The binder covers a largely helical patch on an anti-sigma factor antagonist from Pseudonocardiaceae, where exposed isoleucines lie among small polar residues, with arginines at either end. It is a 72-residue minibinder that lays two helices and their connecting loop across this surface. All structures and binding effects described here come from computation, not experiment.

Target sequence: MTEHTTGRVTTTELDDGLLLVHVSGSLDAASHRPVAAELNALFERRPPSMVLDLREVDFMGSAGIALLINAKHRAGRLGTPFAVVADSRSVLRPLQISQVDGALPVHPTVDAAVAAVRLVST

Starting binder sequence: SSEILEELREALEELEDVLEALDELEESAGPDDADYRAEIRRIKRRIRKLIRRVEYLIRIFEEMEDEEEAAQ

Here is the predicted structure of the unmutated complex.
């Protein structure tokens, strides 16, 4: 039996209501839609800020890159401070090759991303 | 070397896949999202520029390999 790895989303709410969104698994053409749907639902809750944690993503294809661009746009539309955490080759390499990393608020650690979104909120 | 060419060809394929994904993203954006569609097009323009640079590098490394083989 062959099953595709899909992306998975879990959340942690911090003291100030900041929503830390943990994504794991793969972000490709087949697996990105459920992740996108969950992320959109989380934005509709209007958290004061959001950090998307991609440290447990083990593959990111072009659909994942498009998902991140859309997430940044949606955050901007809603006025939600937003940052992304990535420290793995699986996520950083495709972003660096495409030079999309310069268009996204990517940080190497959760602490850095949290500090960045909190600074904008004050 | 042939390892460098392999990496360049993989990067080119990834860049072309990103363009395709951005085409779909632009199409899915509603007609009322004109600024967002323009932002997507700006990103695509930068990626097309990168593709041309990678294609140029591929030609250079292919010529170097051809010259080495002819010299044997």
């Amino acid at each position: 039996m062959t099953e595709h790895t899909t992306g998975r989303v879990t959340t942690t709410e911090l003291d100030d209501g900041l929503l830390l969104v943990h994504v794991s698994g793969s972000l490709d053409a087949a697996s990105h839609r459920p992740v996108a749907a969950e992320l959109n639902a989380l934005f509709e809750r209007r958290p004061p800020s959001m950090v998307l944690d991609l440290r447990e993503v083990d593959f990111m294809g072009s659909a994942g890159i498009a998902l991140l661009i859309n997430a940044k746009h949606r955050a901007g539309r809603l006025g939600t401070p937003f940052a992304v955490v990535a420290d793995s080759r699986s996520v950083l390499r495709p972003l660096q090759i495409s030079q999309v990393d310069g268009a996204l608020p990517v940080h190497p650690t959760v602490d850095a991303a949290v500090a960045a979104v909190r600074l904008v909120s004050t | 070397s042939s390892e460098i060419l392999e990496e360049l060809r993989e990067a080119l394929e990834e860049l072309e896949d990103v363009l395709e994904a951005l085409d779909e993203l632009e199409e899915s954006a509603g007609p009322d999202d004109a600024d967002y569609r323009a932002e997507i097009r700006r990103i695509k323009r930068r990626i097309r520029k990168l593709i041309r640079r990678v294609e140029y590098l591929i030609r250079i490394f292919e010529e170097m390999e051809d010259e080495e083989e002819a010299a044997q």

Each mutant is made from the incumbent, the best design so far, and compared with it. Replacements are always in the binder.

## Mutant 1

Problem: Does L25I, in the first helix, reduce predicted binding to the target?

Solution: Yes, sharply. L25 rests against the target's A66, I69 and N70, whereas the isoleucine mutant cannot be placed reliably on the target. The two side chains are equally large and similarly nonpolar, so shape probably matters: isoleucine branches closer to the backbone. The starting design stays.

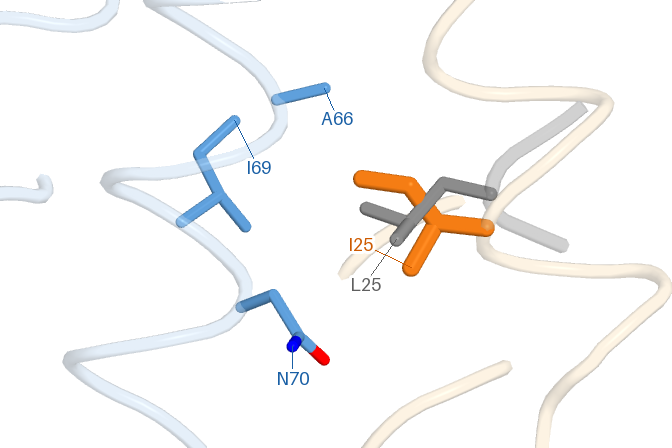
L25I beside target A66, I69 and N70, with the old side chain gray, the new one orange and target residues blue. The close-ups each come from a single predicted structure, whose polar contacts are dashed; some don't hold up in repeat predictions, and the text doesn't count them.

## Mutant 2

Problem: Is predicted binding preserved with D32A, in the connecting loop?

Solution: Yes, essentially. Neither aspartate nor alanine makes a lasting contact with the target in this design, so the charge appears dispensable here. With no gain, D32 is kept.

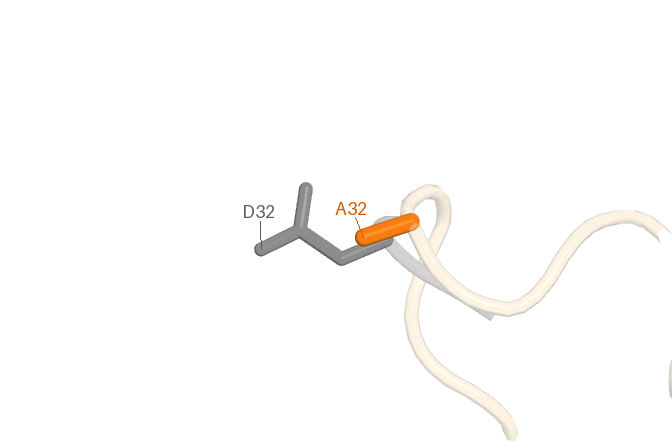
D32A, with no target residue close enough to be drawn.

## Mutant 3

Problem: Is the mutant with A11K and E14R in the first helix and L50F in the second worth pursuing?

Solution: No, it is predicted to bind worse. E14 forms a salt bridge with target R93, while R14 finds no stable partner. L50 sits against target S98 and Q99, but F50 only grazes I97 and Q99. K11, like the alanine, just brushes target I97, and binder V18 loses target I65. Charge reversal and looser packing are both plausible causes, and the mutant is dropped.

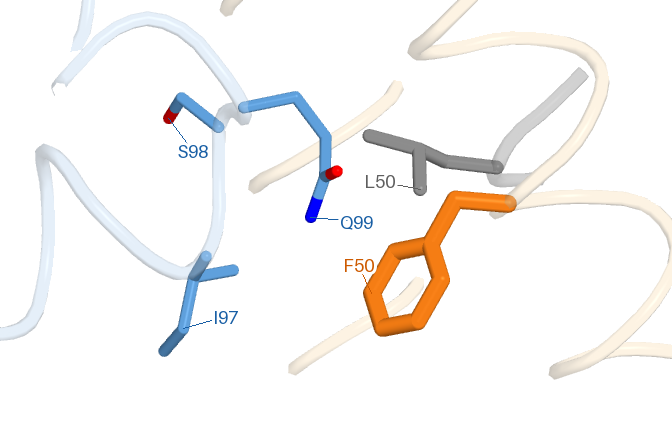
L50F with target I97, S98 and Q99.

## Mutant 4

Problem: Would you expect E14D and L22Y, both in the first helix, to help the binder engage the target?

Solution: No, they should hinder it greatly, and no dependable binding arrangement emerges. Aspartate keeps the charge of E14 but may be too short to reach target R93. Tyrosine adds a bulky ring where L22 only skims target I69. Either could be responsible, and neither is kept.

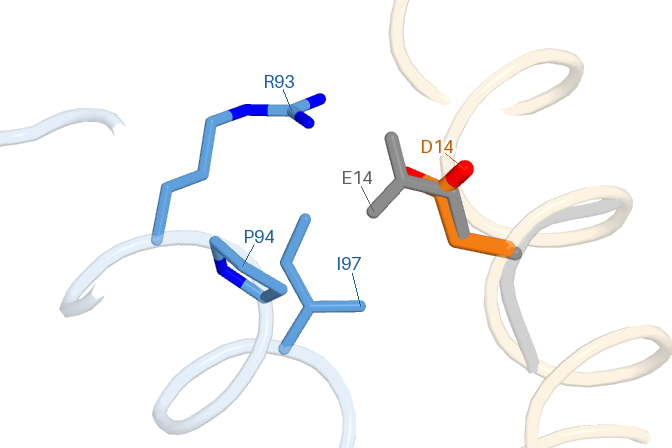
E14D, laid onto the earlier design's pose, with target R93, P94 and I97.

## Mutant 5

Problem: With E14Q, D33E in the loop and Y36F in the second helix, is the binder a weaker or stronger partner?

Solution: Stronger, by prediction. Q14 gives up the salt bridge to target R93, but hydrogen-bonds to the backbone of P94 and packs against P94 and I97. The longer E33 keeps the aspartate's salt bridge to target R77, lies against both R77 and H73, and hydrogen-bonds to H73. F36 loses tyrosine's hydrogen bond to target N70, keeps H73 and gains the nonpolar I69.

Binder D32 now also pairs with R77, while L50 slips off target S98. A closer fit at both ends of the patch may explain the gain, though no single replacement can be credited. This mutant becomes the incumbent.

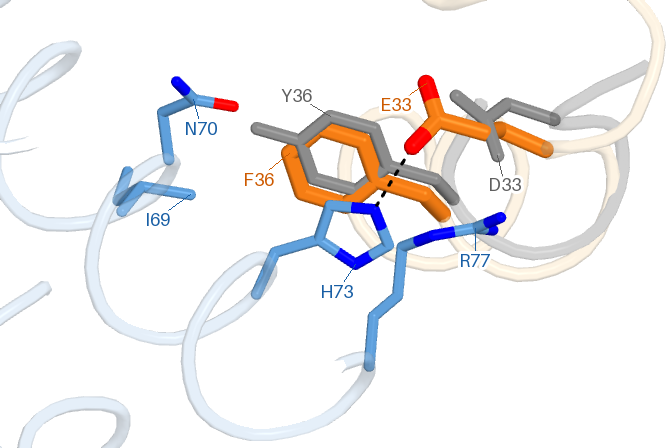
Y36F and D33E with target I69, N70, H73 and R77.

## Mutant 6

Problem: Do E33R and F36L reduce predicted binding?

Solution: Yes, by a large margin. R33 hydrogen-bonds to target N70, but puts a positive charge near R77 where glutamate offered a salt bridge. L36 keeps target H73 and loses I69, as does binder L25. New contacts, from binder D35 to R77 and from V18 to target S98, do not compensate. Repulsion and poorer cover of I69 probably both contribute, and the incumbent stands.

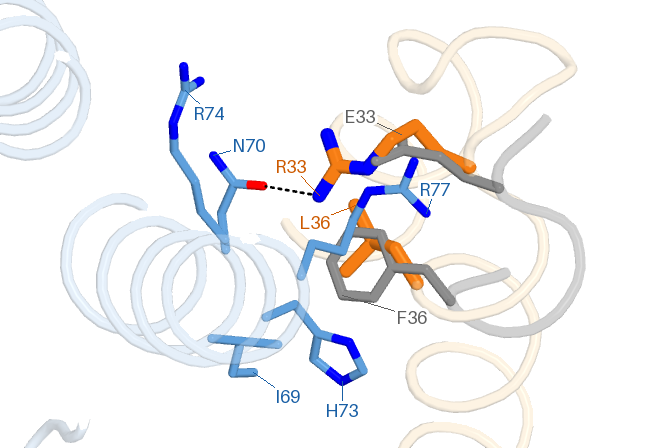
E33R and F36L with target I69, N70, H73, R74 and R77.

## Mutant 7

Problem: Is predicted binding preserved with L25A?

Solution: No, it is greatly reduced, and the modelled placement becomes uncertain. Alanine suits a helix well, but its methyl group is probably too small to fill the space leucine occupies against target A66, I69 and N70. L25 stays.

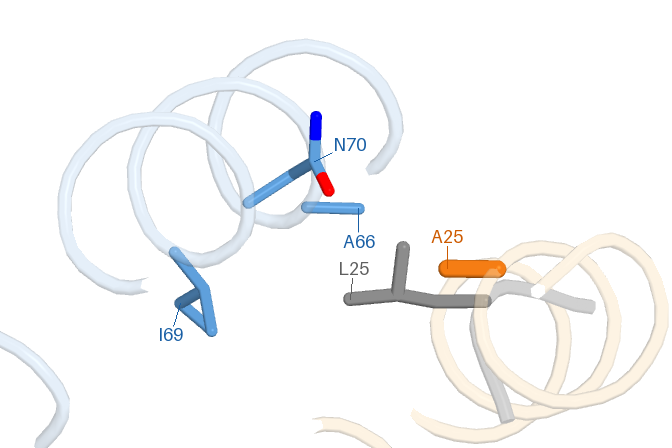
L25A with target A66, I69 and N70.

## Mutant 8

Problem: Is the mutant with V18L, L25W and, in the second helix, I47L worth pursuing?

Solution: No, predicted binding is far worse, with no trustworthy model of the complex. In the incumbent, V18 lies against target S62, L25 covers A66, I69 and N70, and I47 hardly reaches S98. Tryptophan may crowd a site already sensitive to shape, but the other replacements could also do harm. All are discarded.

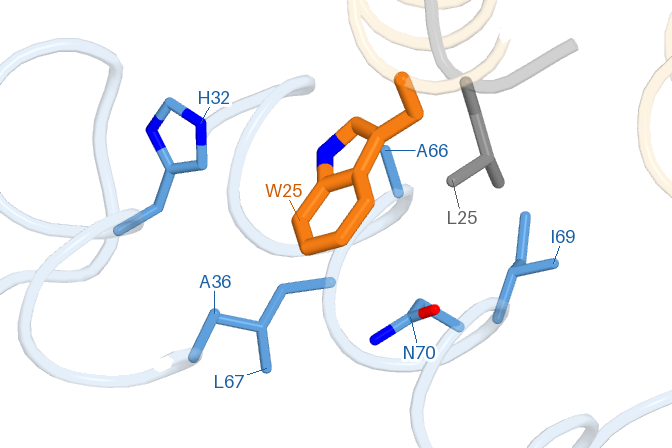
L25W with target residues including A66, L67, I69 and N70.

## Mutant 9

Problem: Would you expect L15G, in the first helix, to help engagement?

Solution: No, it should hinder it. L15 nestles against target I97 and S98, and glycine has no side chain to do so. Binder V18 and I47 pick up S98, but in the loop D32 loses its salt bridge to target R77 and E33 no longer packs against that arginine. Lost contact and glycine's tendency to loosen helices are likely reasons. L15 is retained.

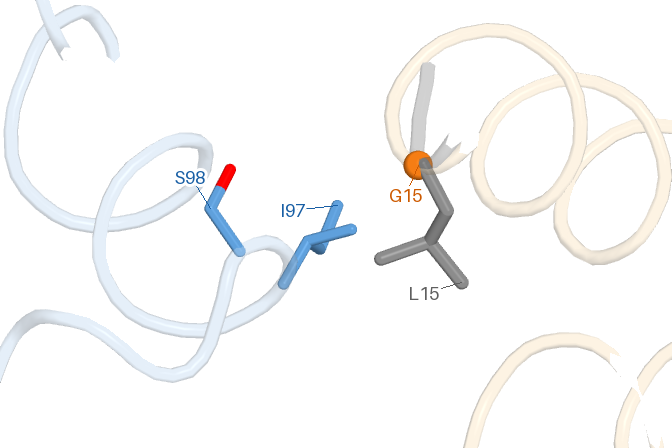
L15G with target I97 and S98.

## Mutant 10

Problem: Do L25K and E33H make a weaker or stronger partner?

Solution: Much weaker, according to the prediction, which settles on no clear binding mode. Lysine brings a charge to the spot where leucine covers target A66, I69 and N70. Histidine removes the acid that pairs with target R77 and hydrogen-bonds to H73. Both look unfavorable, but their effects cannot be separated, and neither is carried forward.

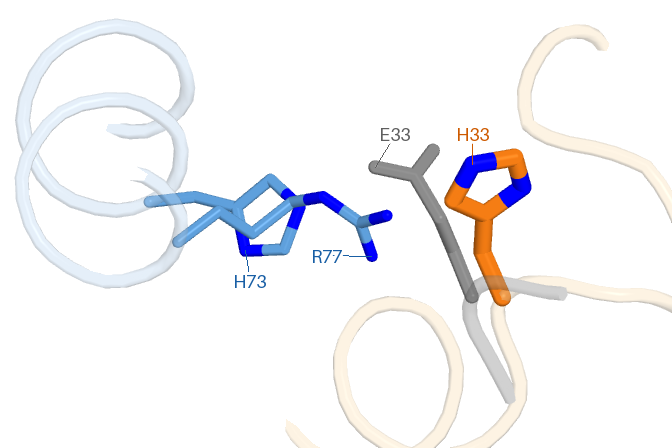
E33H, laid onto the earlier design's pose, with target H73 and R77.

## Mutant 11

Problem: Does A11F reduce predicted binding?

Solution: Yes, it does. F11 packs against target I97, which alanine only brushes. Binder V18 and I47 also gain target S98, and I43 gains V100. However, Q14, a helical turn away, loses its hydrogen bond to target P94 and its packing on P94 and I97. The ring seems to make its contact at its neighbor's expense, so A11 stays.

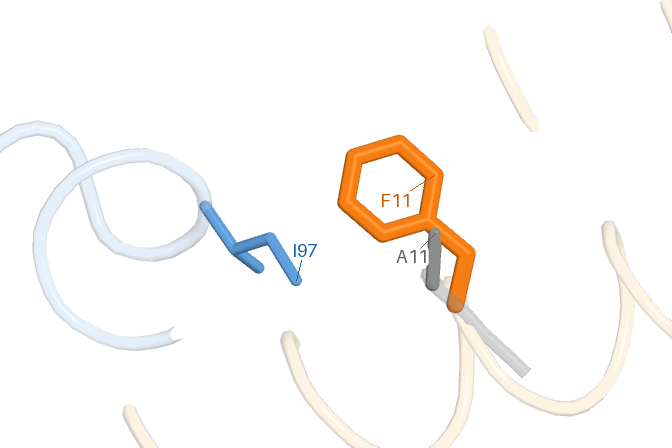
A11F with target I97.

## Mutant 12

Problem: Is predicted binding preserved with Q14A and I47Y?

Solution: No, it falls steeply, and the binder's position is left in doubt. Alanine cannot make glutamine's hydrogen bond to target P94 and offers little to pack against P94 and I97. Tyrosine may be too bulky where I47 just grazes target S98. The loss cannot be assigned to either alone, and the incumbent is unchanged.

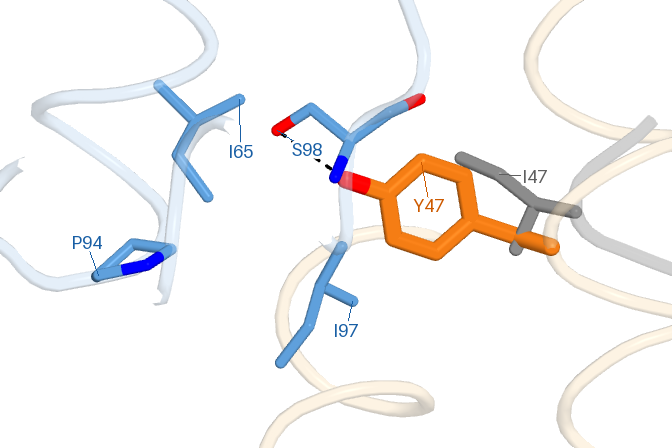
I47Y with target I65, P94, I97 and S98.

## Mutant 13

Problem: Is L25F worth pursuing?

Solution: No, it is expected to bind far worse, again without a convincing placement. Phenylalanine is hydrophobic, but its rigid ring presumably fits poorly against target A66, I69 and N70. With smaller, larger and differently branched side chains each failing alone, the site appears to need leucine's particular shape. L25 is kept.

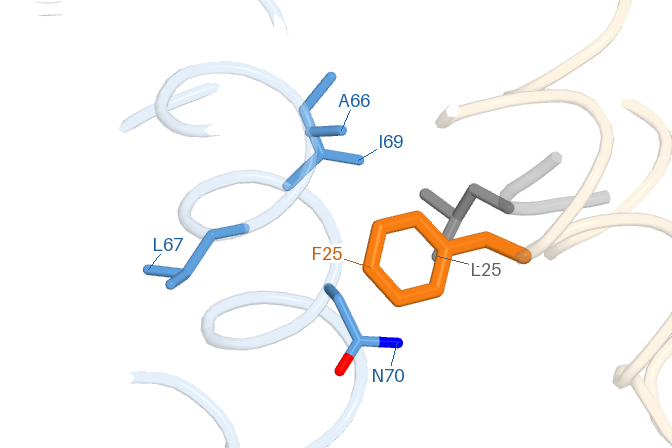
L25F with target A66, L67, I69 and N70.

## Mutant 14

Problem: Would you expect V54A, in the second helix, to help engagement?

Solution: Yes, it should help. Neither valine nor alanine holds a contact with the target. Binder L50 regains target S98, while Q14 loses its hydrogen bond to P94 and its packing on I97. These contacts do not explain the gain, although alanine's preference for helices might play a part. This mutant is the new incumbent.

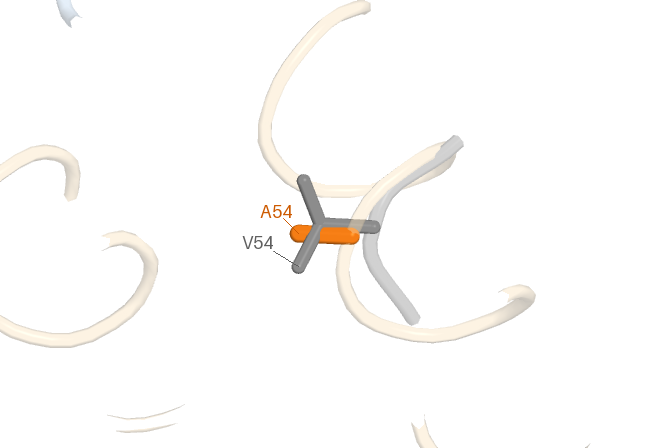
V54A, with no target residue near enough to be drawn.

## Mutant 15

Problem: Does A34E, at the start of the second helix, make a weaker or stronger partner?

Solution: Neither, as modelled. Although it adjoins E33, position 34 has no persistent target contact with either side chain, so the added acid apparently goes unused. A34 remains.

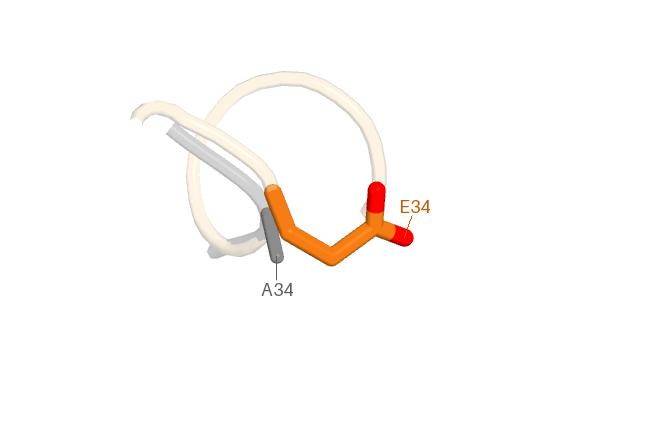
A34E, with no target residue close enough to be shown.

## Mutant 16

Problem: Do L15N and, in the second helix, R46F reduce predicted binding?

Solution: No, it holds. N15 exchanges leucine's packing on target I97 and S98 for a hydrogen bond to S98. F46 lies against target Q99, whereas arginine only skims Q99 and A103. Binder Q14 recovers its hydrogen bond to P94 and its packing on I97, and also bonds to S98, but binder E39 loses a salt bridge to target K72.

Gains and losses seem to cancel, so the incumbent stays. Unlike glycine, a polar side chain at position 15 is tolerated, at least alongside F46.

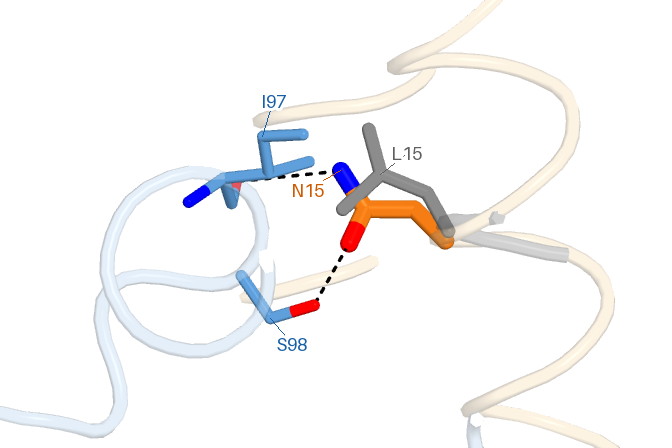
L15N with target I97 and S98.

## Mutant 17

Problem: Is predicted binding preserved with Q14L and V18T?

Solution: Preserved and improved. In the incumbent, Q14 packs only against target P94, whereas L14 fits against G61, S62, P94 and I97. T18, similar in shape to valine but more polar, keeps target I65 and lets go of S62. Binder A11 now settles against I97 too. Leucine's broader nonpolar contact is a plausible source of the gain, but neither replacement is tested alone. Both are kept.

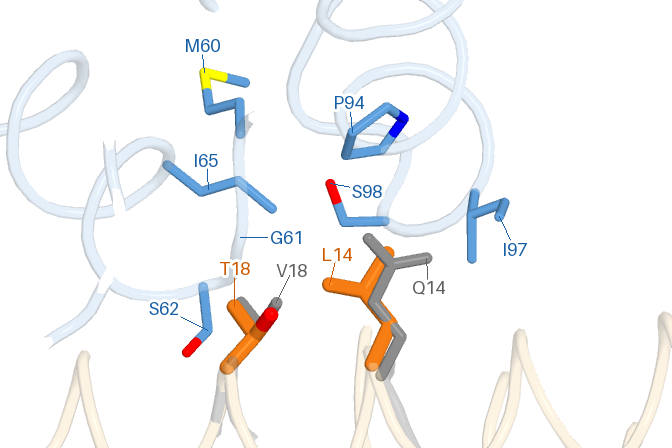
Q14L and V18T with target residues including G61, S62, I65, P94 and I97.

## What the target favors

Mutant 17 is the best design overall, carrying E14L, V18T, D33E, Y36F and V54A relative to the start. Its predicted binding is far better, and its interface is modelled with confidence.

Final binder sequence: SSEILEELREALELLEDTLEALDELEESAGPDEADFRAEIRRIKRRIRKLIRRAEYLIRIFEEMEDEEEAAQ

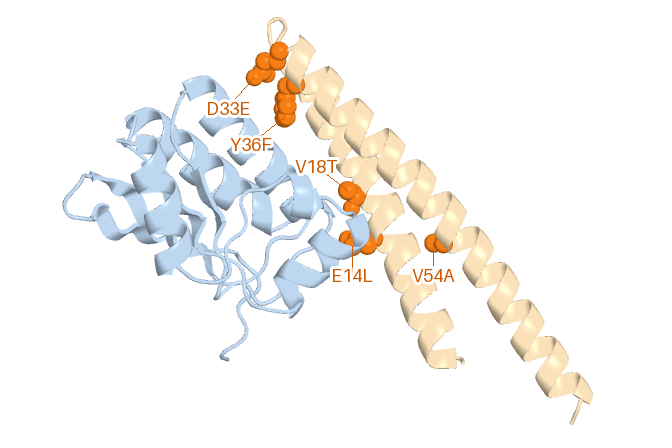
The final complex, with the target pale blue, the binder pale orange and side chains that differ from the start as orange spheres.

The predictions favor nonpolar cover for the target's isoleucines. Binder L25 against I69 and N70 is the clearest requirement, since every mutant that replaces it fares far worse. F36 and I43 also cover I69, with the ring of F36 extending to H73, while T18 meets I65.

Around target P94 and I97, the best design uses leucine at position 14, a small alanine at 11 and leucine at 15, with L50 against neighboring S98 and Q99. The salt bridge to R93 appears dispensable. At the other end, the predictions favor acidic loop residues facing R77, with E33 also hydrogen-bonding to H73. Alanine is preferred to valine at 54, for reasons the contacts leave open.

The predictions argue against replacing L25, putting phenylalanine at 11 or putting glycine at 15. With less certainty, because these changes come in combinations, they also discourage positive charge facing either R77 or R93, short side chains at 14, and aromatic rings at 22, 47 and 50.